The surface covered on this bacterial FMN-binding domain protein is a stretch of strands bearing hydrophobic and charged side chains, bordered by loops. An 83-residue minibinder lies across it, mainly using its second and third helices.

Target sequence: MRYAGLLLLVCGWMLAPAGRAQDQVFLTPEEALAEVFPEGRYFQHDTLRFSPEELEAAKQALRRTEPLDSMLVVTRVYNAEGQFLGYAVITEELGKHRPITFIVGVRPDFSVEKVAVMVYRESHGGQVRLPRFLYQYRGKTLRDPIQTHRDIVNVSGATISVNSLNRGIKKVLYFVTTHYQKHPPQLTYHPN

Starting binder: MEELRREMDELERLLDSDDDDAFLSIRKLFKRILFSIASSSSSSSSSSFDFVEYYLAYLYKSNFSKDELREMLAIMYRYVDEQ

Modelled complex:
Amino acid sequence: MRYAGLLLLVCGWMLAPAGRAQDQVFLTPEEALAEVFPEGRYFQHDTLRFSPEELEAAKQALRRTEPLDSMLVVTRVYNAEGQFLGYAVITEELGKHRPITFIVGVRPDFSVEKVAVMVYRESHGGQVRLPRFLYQYRGKTLRDPIQTHRDIVNVSGATISVNSLNRGIKKVLYFVTTHYQKHPPQLTYHPN
Amino acid sequence: MEELRREMDELERLLDSDDDDAFLSIRKLFKRILFSIASSSSSSSSSSFDFVEYYLAYLYKSNFSKDELREMLAIMYRYVDEQ
């Protein structure tokens, strides 16, 4: 019974064709976690839930007018020795017409460790997945602009997608920083 | 519960359509249903519904075949009916 939900998620894997005409899946959730935290061994998922007041504060701080999701899944990542490595968040932001799915690795000091694109659903602008572009986010915090033509160098032909990533990364930094400053994580994980 | 079931019925109707332009509508409604279930799941006991698993699948496999979405929706119906 526990595997019924897992079997539903796995069925497409065995028969799925390699790539689709417009959509490309580059990383599964497991691969994305390994991409941002290669030494990660233990993963603890937190479902953050936000009040209407918290969502309004976030919209104002992020200068966003669109509704924000009332929940965010944050994965706390630990190495084989049980030491805390940081936070991983898989999320999406609307590109031109379809969402971009990506992972943000955040260090314990609330700076970006690494960003990776997991799914890209547009015919243009996919250059945002290139490592040399994504490397620009490393070390960014909520105090940085994370803004095209300020501290983020644009990719020609991909401005909408770059702006989408900037919004999503700042969103992740905001919620991870504000939540875990108030609710510090366990720094050591002990498997039974 | 009546509102949540109405949303699931609407998602099933959208999945039965041949309209490829329904992509964003299907995703928006599917996510709204997931969040509604998660908001009410504090009373769940031995339920097989795993919000994190389904939400990661929503994010990662957002080009689900309609058959996959129907299977997920069937599990959601069963979960809601058991609550």

All structures and outcomes here are computed predictions, and none has been measured.

The first design makes the edit F64D in a binder loop, where the phenylalanine has no steady target contact. Relative to the start, it raises predicted affinity. The aspartate finds no partner either, so contacts at this position do not explain the gain, though binder F23 now rests against target R121. F64D is carried forward.

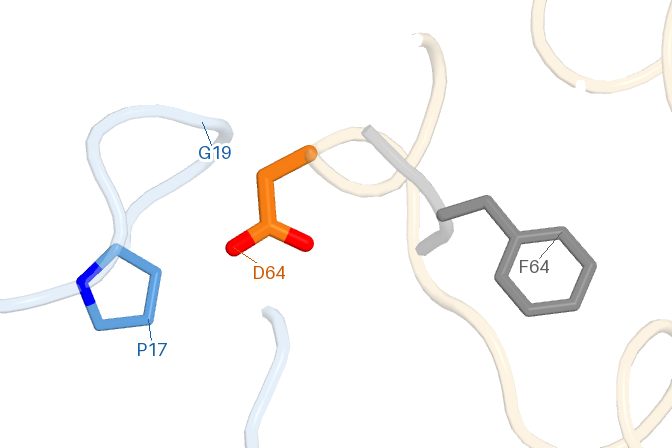
F64D near target P17 and G19, with the old binder overlaid on the new pose, the old side chain gray, the new one orange and target residues blue. Dashes in these pictures mark polar contacts in a single prediction; a bond that most other predictions lack is treated as absent in the text.

The next design combines L24S, R27Q, Y60P and D64R. Binder L24 grazes target H97 and P99, R27 salt-bridges target E92 and touches P99, Y60 covers target V25, T28 and P29, and D64 is free. Predicted binding goes down sharply. The binder shifts: S24 and Q27 hold nothing, P60 keeps only target P29, and R64 pairs with target E92. Lost aromatic packing and a proline in a helix may both contribute.

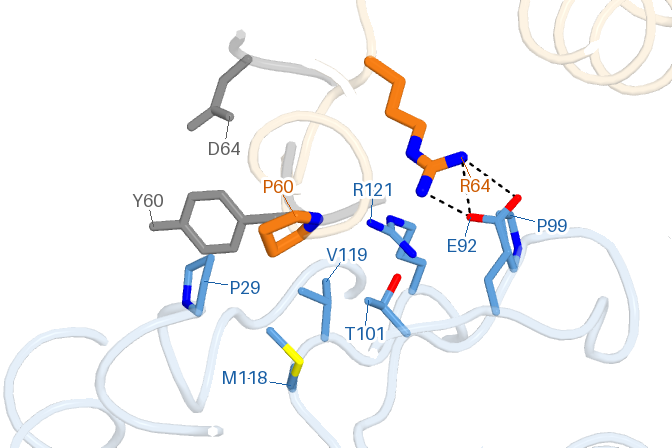
Y60P and D64R among target residues including P29, E92 and R121.

K31Q, A38R, S62I and D64E come together. Binder K31 salt-bridges target D69 and E92, A38 touches target M71 and makes a backbone hydrogen bond to R49, and the two loop residues have no steady partners. The result is a loss in predicted affinity. Q31 keeps just a hydrogen bond to target D69, R38 puts positive charge beside target R49, and I62 meets target D23. Poorer charge matching is a plausible cause.

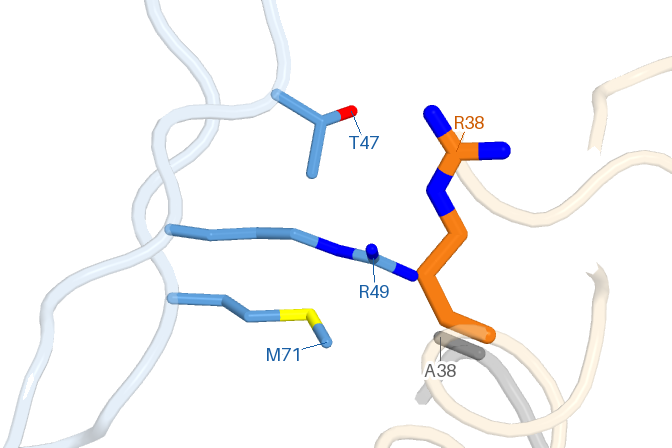
A38R with target T47, R49 and M71.

Another design tries K31Y and A38Y along with V52H and K61Y. Binder V52 sits against target H45 and V73, while K61 has a backbone hydrogen bond to target R121. The modelled interaction is greatly weakened. In a shifted pose, Y31 trades salt bridges for packing, Y38 loses the bond to target R49, and H52 leaves target V73, though Y61 keeps its bond. The added bulk may prevent close seating.

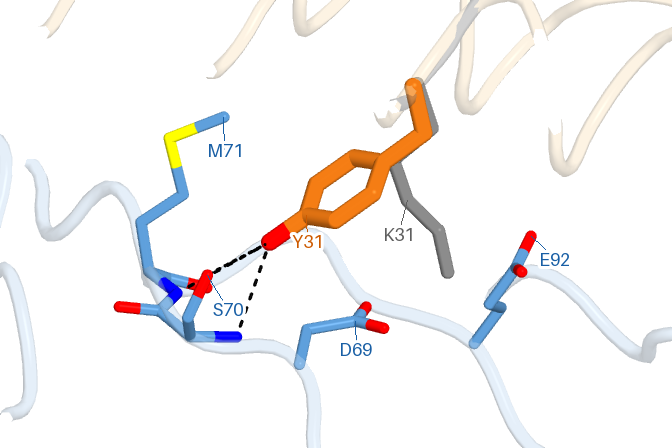
K31Y with target D69, S70, M71 and E92.

L56H replaces a third-helix leucine that rests on target I90. This design is predicted to bind about as strongly as the best design so far, and is not kept. Histidine retains that contact and adds target P29, so the site appears to tolerate a polar ring.

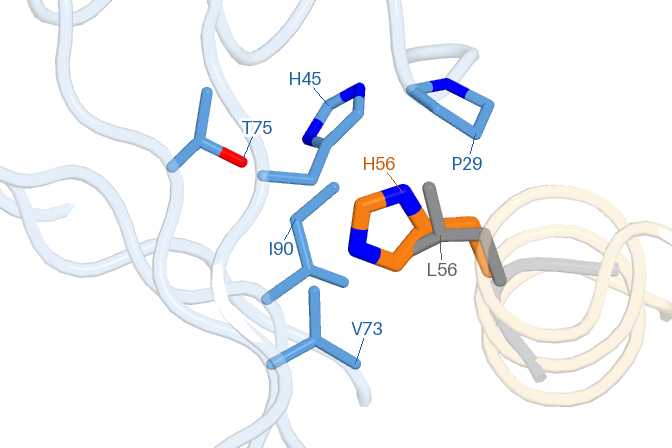
L56H among target residues including P29 and I90.

Y58F removes the hydroxyl through which the binder's tyrosine hydrogen-bonds to target E92. Predicted affinity stays near baseline, and the edit is set aside. The ring now only brushes E92, while a new hydrogen bond from binder S62 to target D23 may compensate.

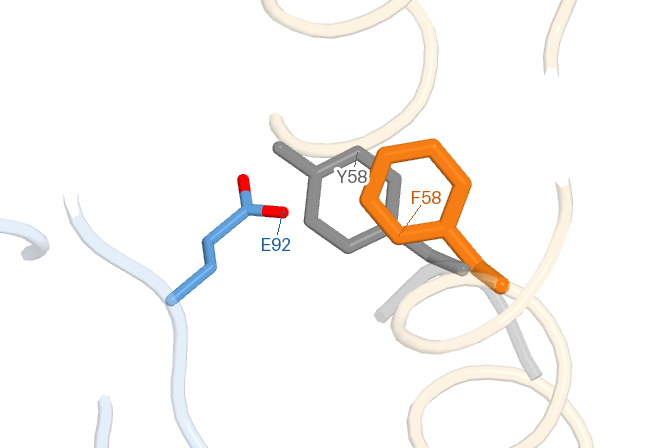
Y58F beside target E92.

R27P, V52I, N63L and D64E alter the arginine paired with target E92, the valine on target H45 and V73, an asparagine skimming target D23, and the free aspartate. Computed binding falls steeply. The pose moves, P27 has no partner, and binder F23 leaves target R98 and R121. I52 keeps its contacts and E64 salt-bridges target R20, but these probably cannot offset a lost charge pair and a proline in the second helix.

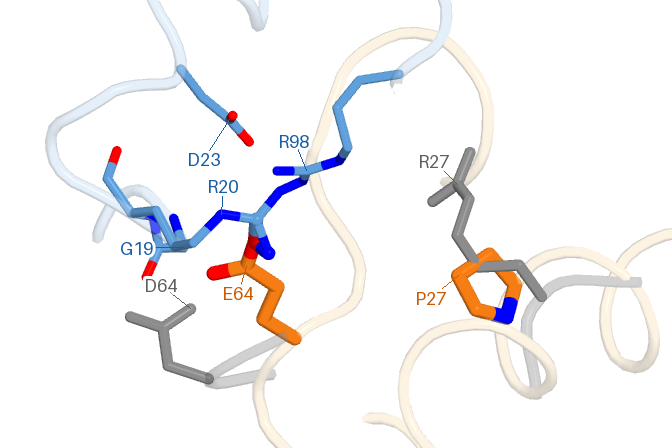
D64E and R27P with target G19, R20, D23 and R98, the old binder overlaid on the new pose.

F51D, made alone, replaces a third-helix ring lying on target T47 and M71. It brings a large loss in predicted affinity. Aspartate gains a salt bridge to target R49 but gives up the packing, which suggests that covering this patch matters more than pairing a nearby charge.

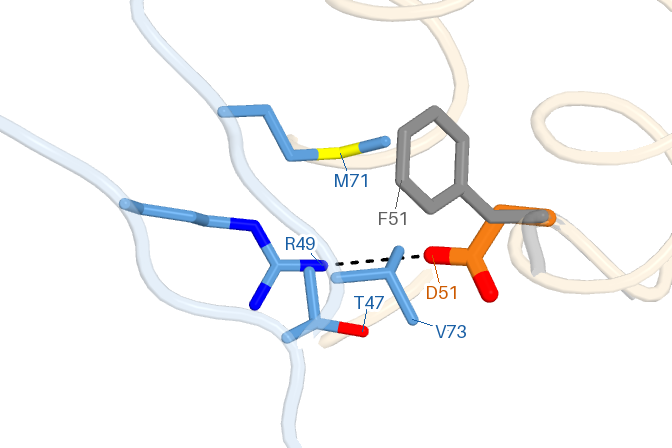
F51D with target T47, R49, M71 and V73.

D20E lengthens a second-helix side chain that scarcely reaches target R98. The modelled interaction is preserved, and the edit is not retained. Glutamate makes the same marginal contact with the same charge, presumably changing little.

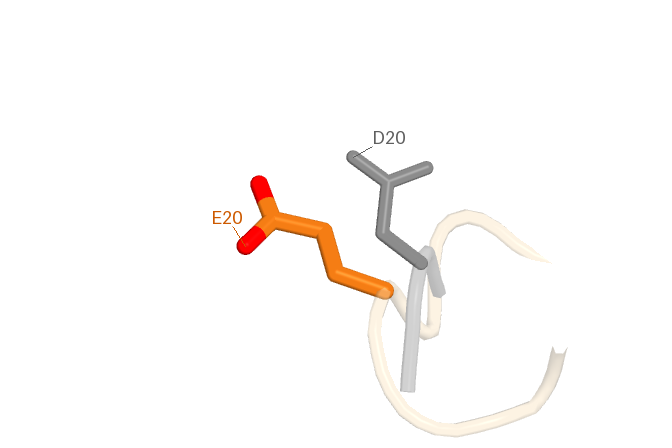
D20E, with the old binder overlaid on the new pose and no target residue near enough to draw.

R27Y, A38E, S42N and F51L follow. The old residues contact target E92 and P99, R49 and M71, R49 faintly, and T47 and M71, respectively. This design is expected to bind far less strongly. The binder shifts, Y27 hydrogen-bonds to target E92, E38 loses the backbone bond, and neither N42 nor L51 holds a contact. The loss at position 51 echoes F51D, although no edit is isolated here.

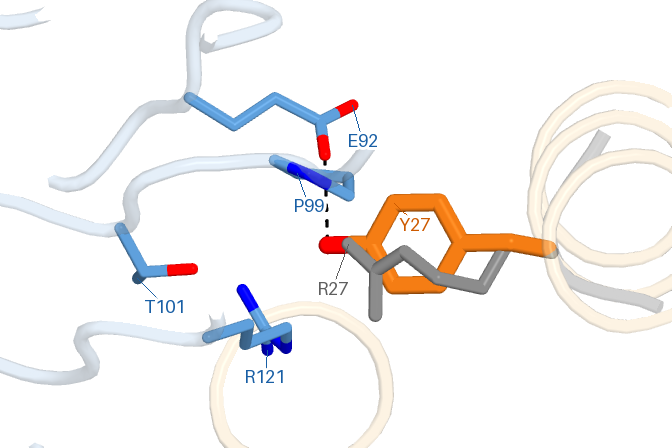
R27Y with target E92, P99, T101 and R121.

The next design joins R27H, F35W, L56H and K61M. Binder R27 pairs with target E92 but lies near the like charge of R121; F35 covers target D69 and M71; L56 touches target I90; and K61 has its backbone bond to target R121. Against the best design so far, the set raises predicted affinity, and all four edits are carried forward with F64D.

H27 hydrogen-bonds to target E92 and still touches P99, probably with less repulsion, since histidine is mostly neutral. W35 keeps the packing and adds a hydrogen bond to target S70. H56, which made little difference alone, again reaches target P29, and M61 preserves the backbone bond. The gain belongs to the group.

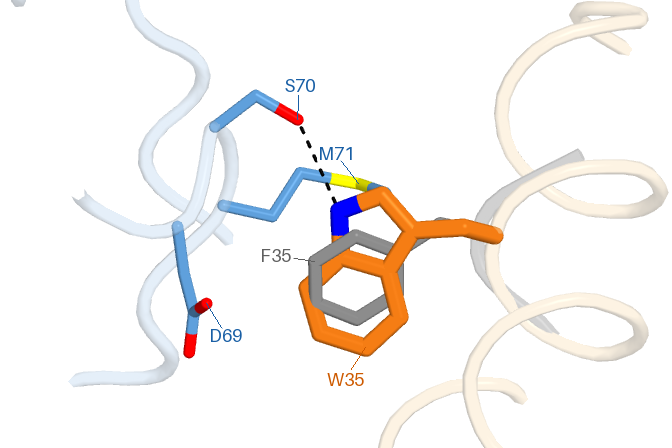
F35W with target D69, S70 and M71.

On this new background, S39D changes a second-helix serine in light contact with target M71. Predicted binding stays put, and serine remains. Aspartate forms a salt bridge with target R49, whose benefit may be cancelled by the cost of shedding water.

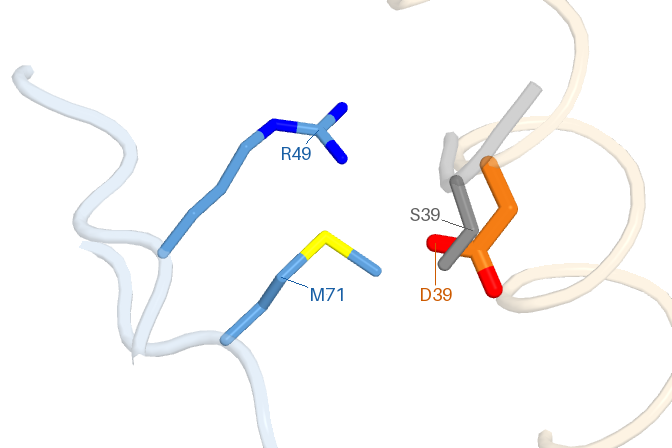
S39D with target R49 and M71.

D20E is tried again, with the aspartate still at the fringe of target R98. There is no appreciable change in predicted affinity. Glutamate engages that arginine no more closely, and is again left out.

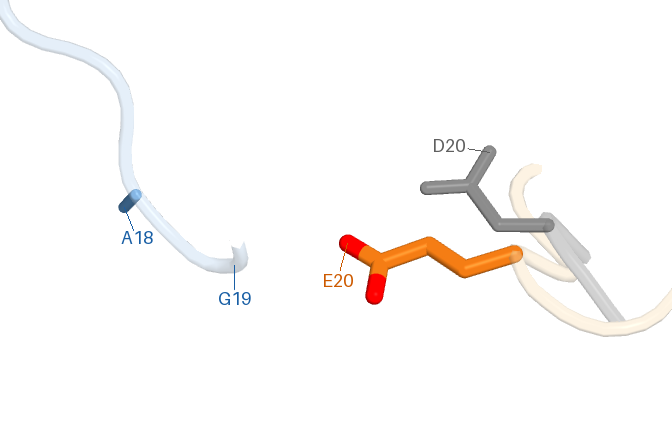
D20E near target A18 and G19.

F51M exchanges the ring, which now covers target T47, M71 and V73, for a flexible hydrophobic chain. The modelled interaction is weakened. Methionine holds only target M71, suggesting that this patch needs the breadth of the ring as well as its hydrophobicity.

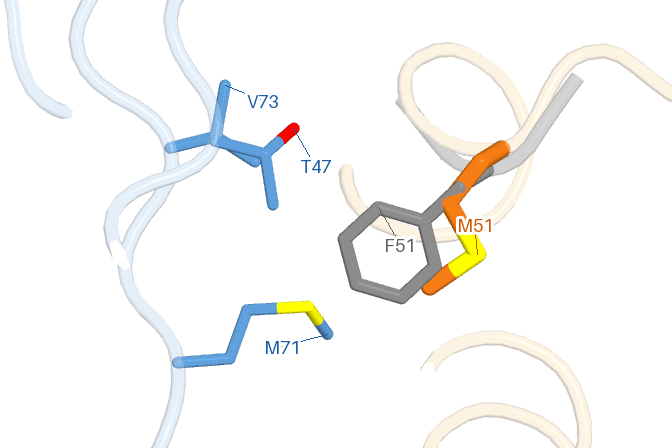
F51M with target T47, M71 and V73.

L24Y, A38E, F51A and Y55K change that same ring together with the leucine on target R98, the alanine by target R49 and M71, and the tyrosine on target L72 and V73. The design is predicted to bind much less strongly. Its placement is too uncertain for contacts to be read, but removing two aromatic rings plausibly dismantles the hydrophobic centre of the interface.

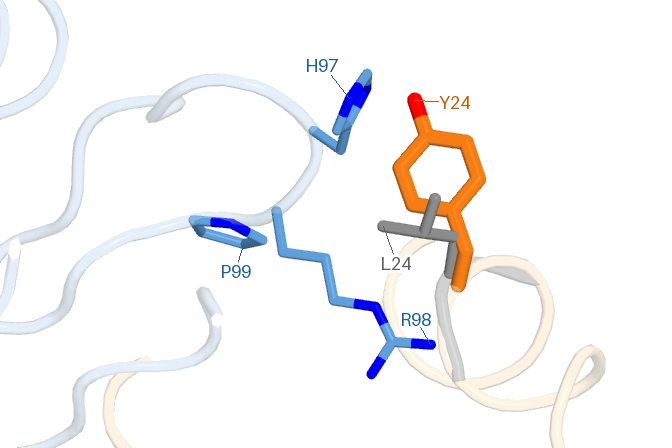
L24Y overlaid on the earlier design's pose, with target H97, R98 and P99.

S42H edits a binder loop serine that has no stable partner. It leaves predicted affinity at baseline and is not adopted. Histidine also makes no lasting contact, as would fit a position outside the interface.

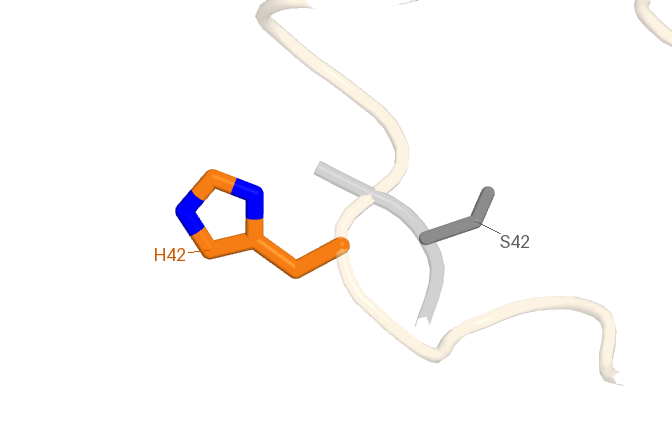
S42H, with no target residue near enough to draw.

Y58F returns, with the tyrosine still pressed against target E92 and hydrogen-bonded to it. This time predicted binding goes down. Phenylalanine loses hold of E92, binder W35 loses its bond to target S70, and binder F51 leaves target M71, although binder K31 gains a salt bridge to target E92. Since the same edit was neutral earlier, the hydroxyl's value seems to depend on its surroundings.

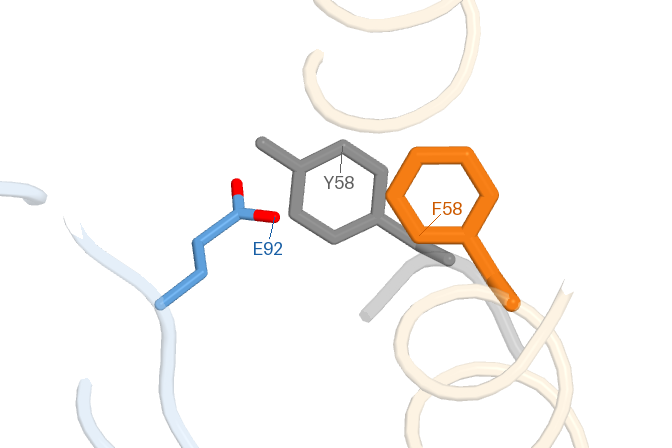
Y58F beside target E92.

The best design overall carries R27H, F35W, L56H, K61M and F64D. It is predicted to bind far better than the start, with a confidently modelled interface.

Final binder: MEELRREMDELERLLDSDDDDAFLSIHKLFKRILWSIASSSSSSSSSSFDFVEYYHAYLYMSNDSKDELREMLAIMYRYVDEQ

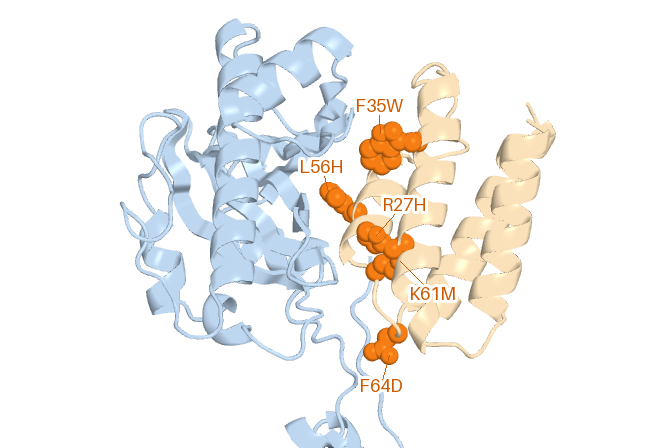
The final complex, with the target pale blue, the binder pale orange and side chains that differ from the start as orange spheres.

The predictions favor a binder that covers the target's strands with hydrophobic side chains. The clearest case is binder F51, whose ring spans target T47, M71 and V73. Binder V52, Y55 and L59 extend that cover across target V73 and I90, and Y60 lies over target V25 and P29, though none of these four is tested alone.

Around this centre, the favored design offers matched polar groups: H27 and Y58 hydrogen-bond to target E92, K31 pairs with target D69, and W35 combines packing with a bond to target S70. It keeps a small alanine at binder position 38 and prefers aspartate to phenylalanine at loop position 64. The predictions argue against smaller, flexible or charged replacements for F51 and, less certainly because the edits came in groups, against prolines in the contact helices, bulk at position 38 and loss of the charge at position 31. An added salt bridge to target R49 is not enough by itself to improve predicted binding.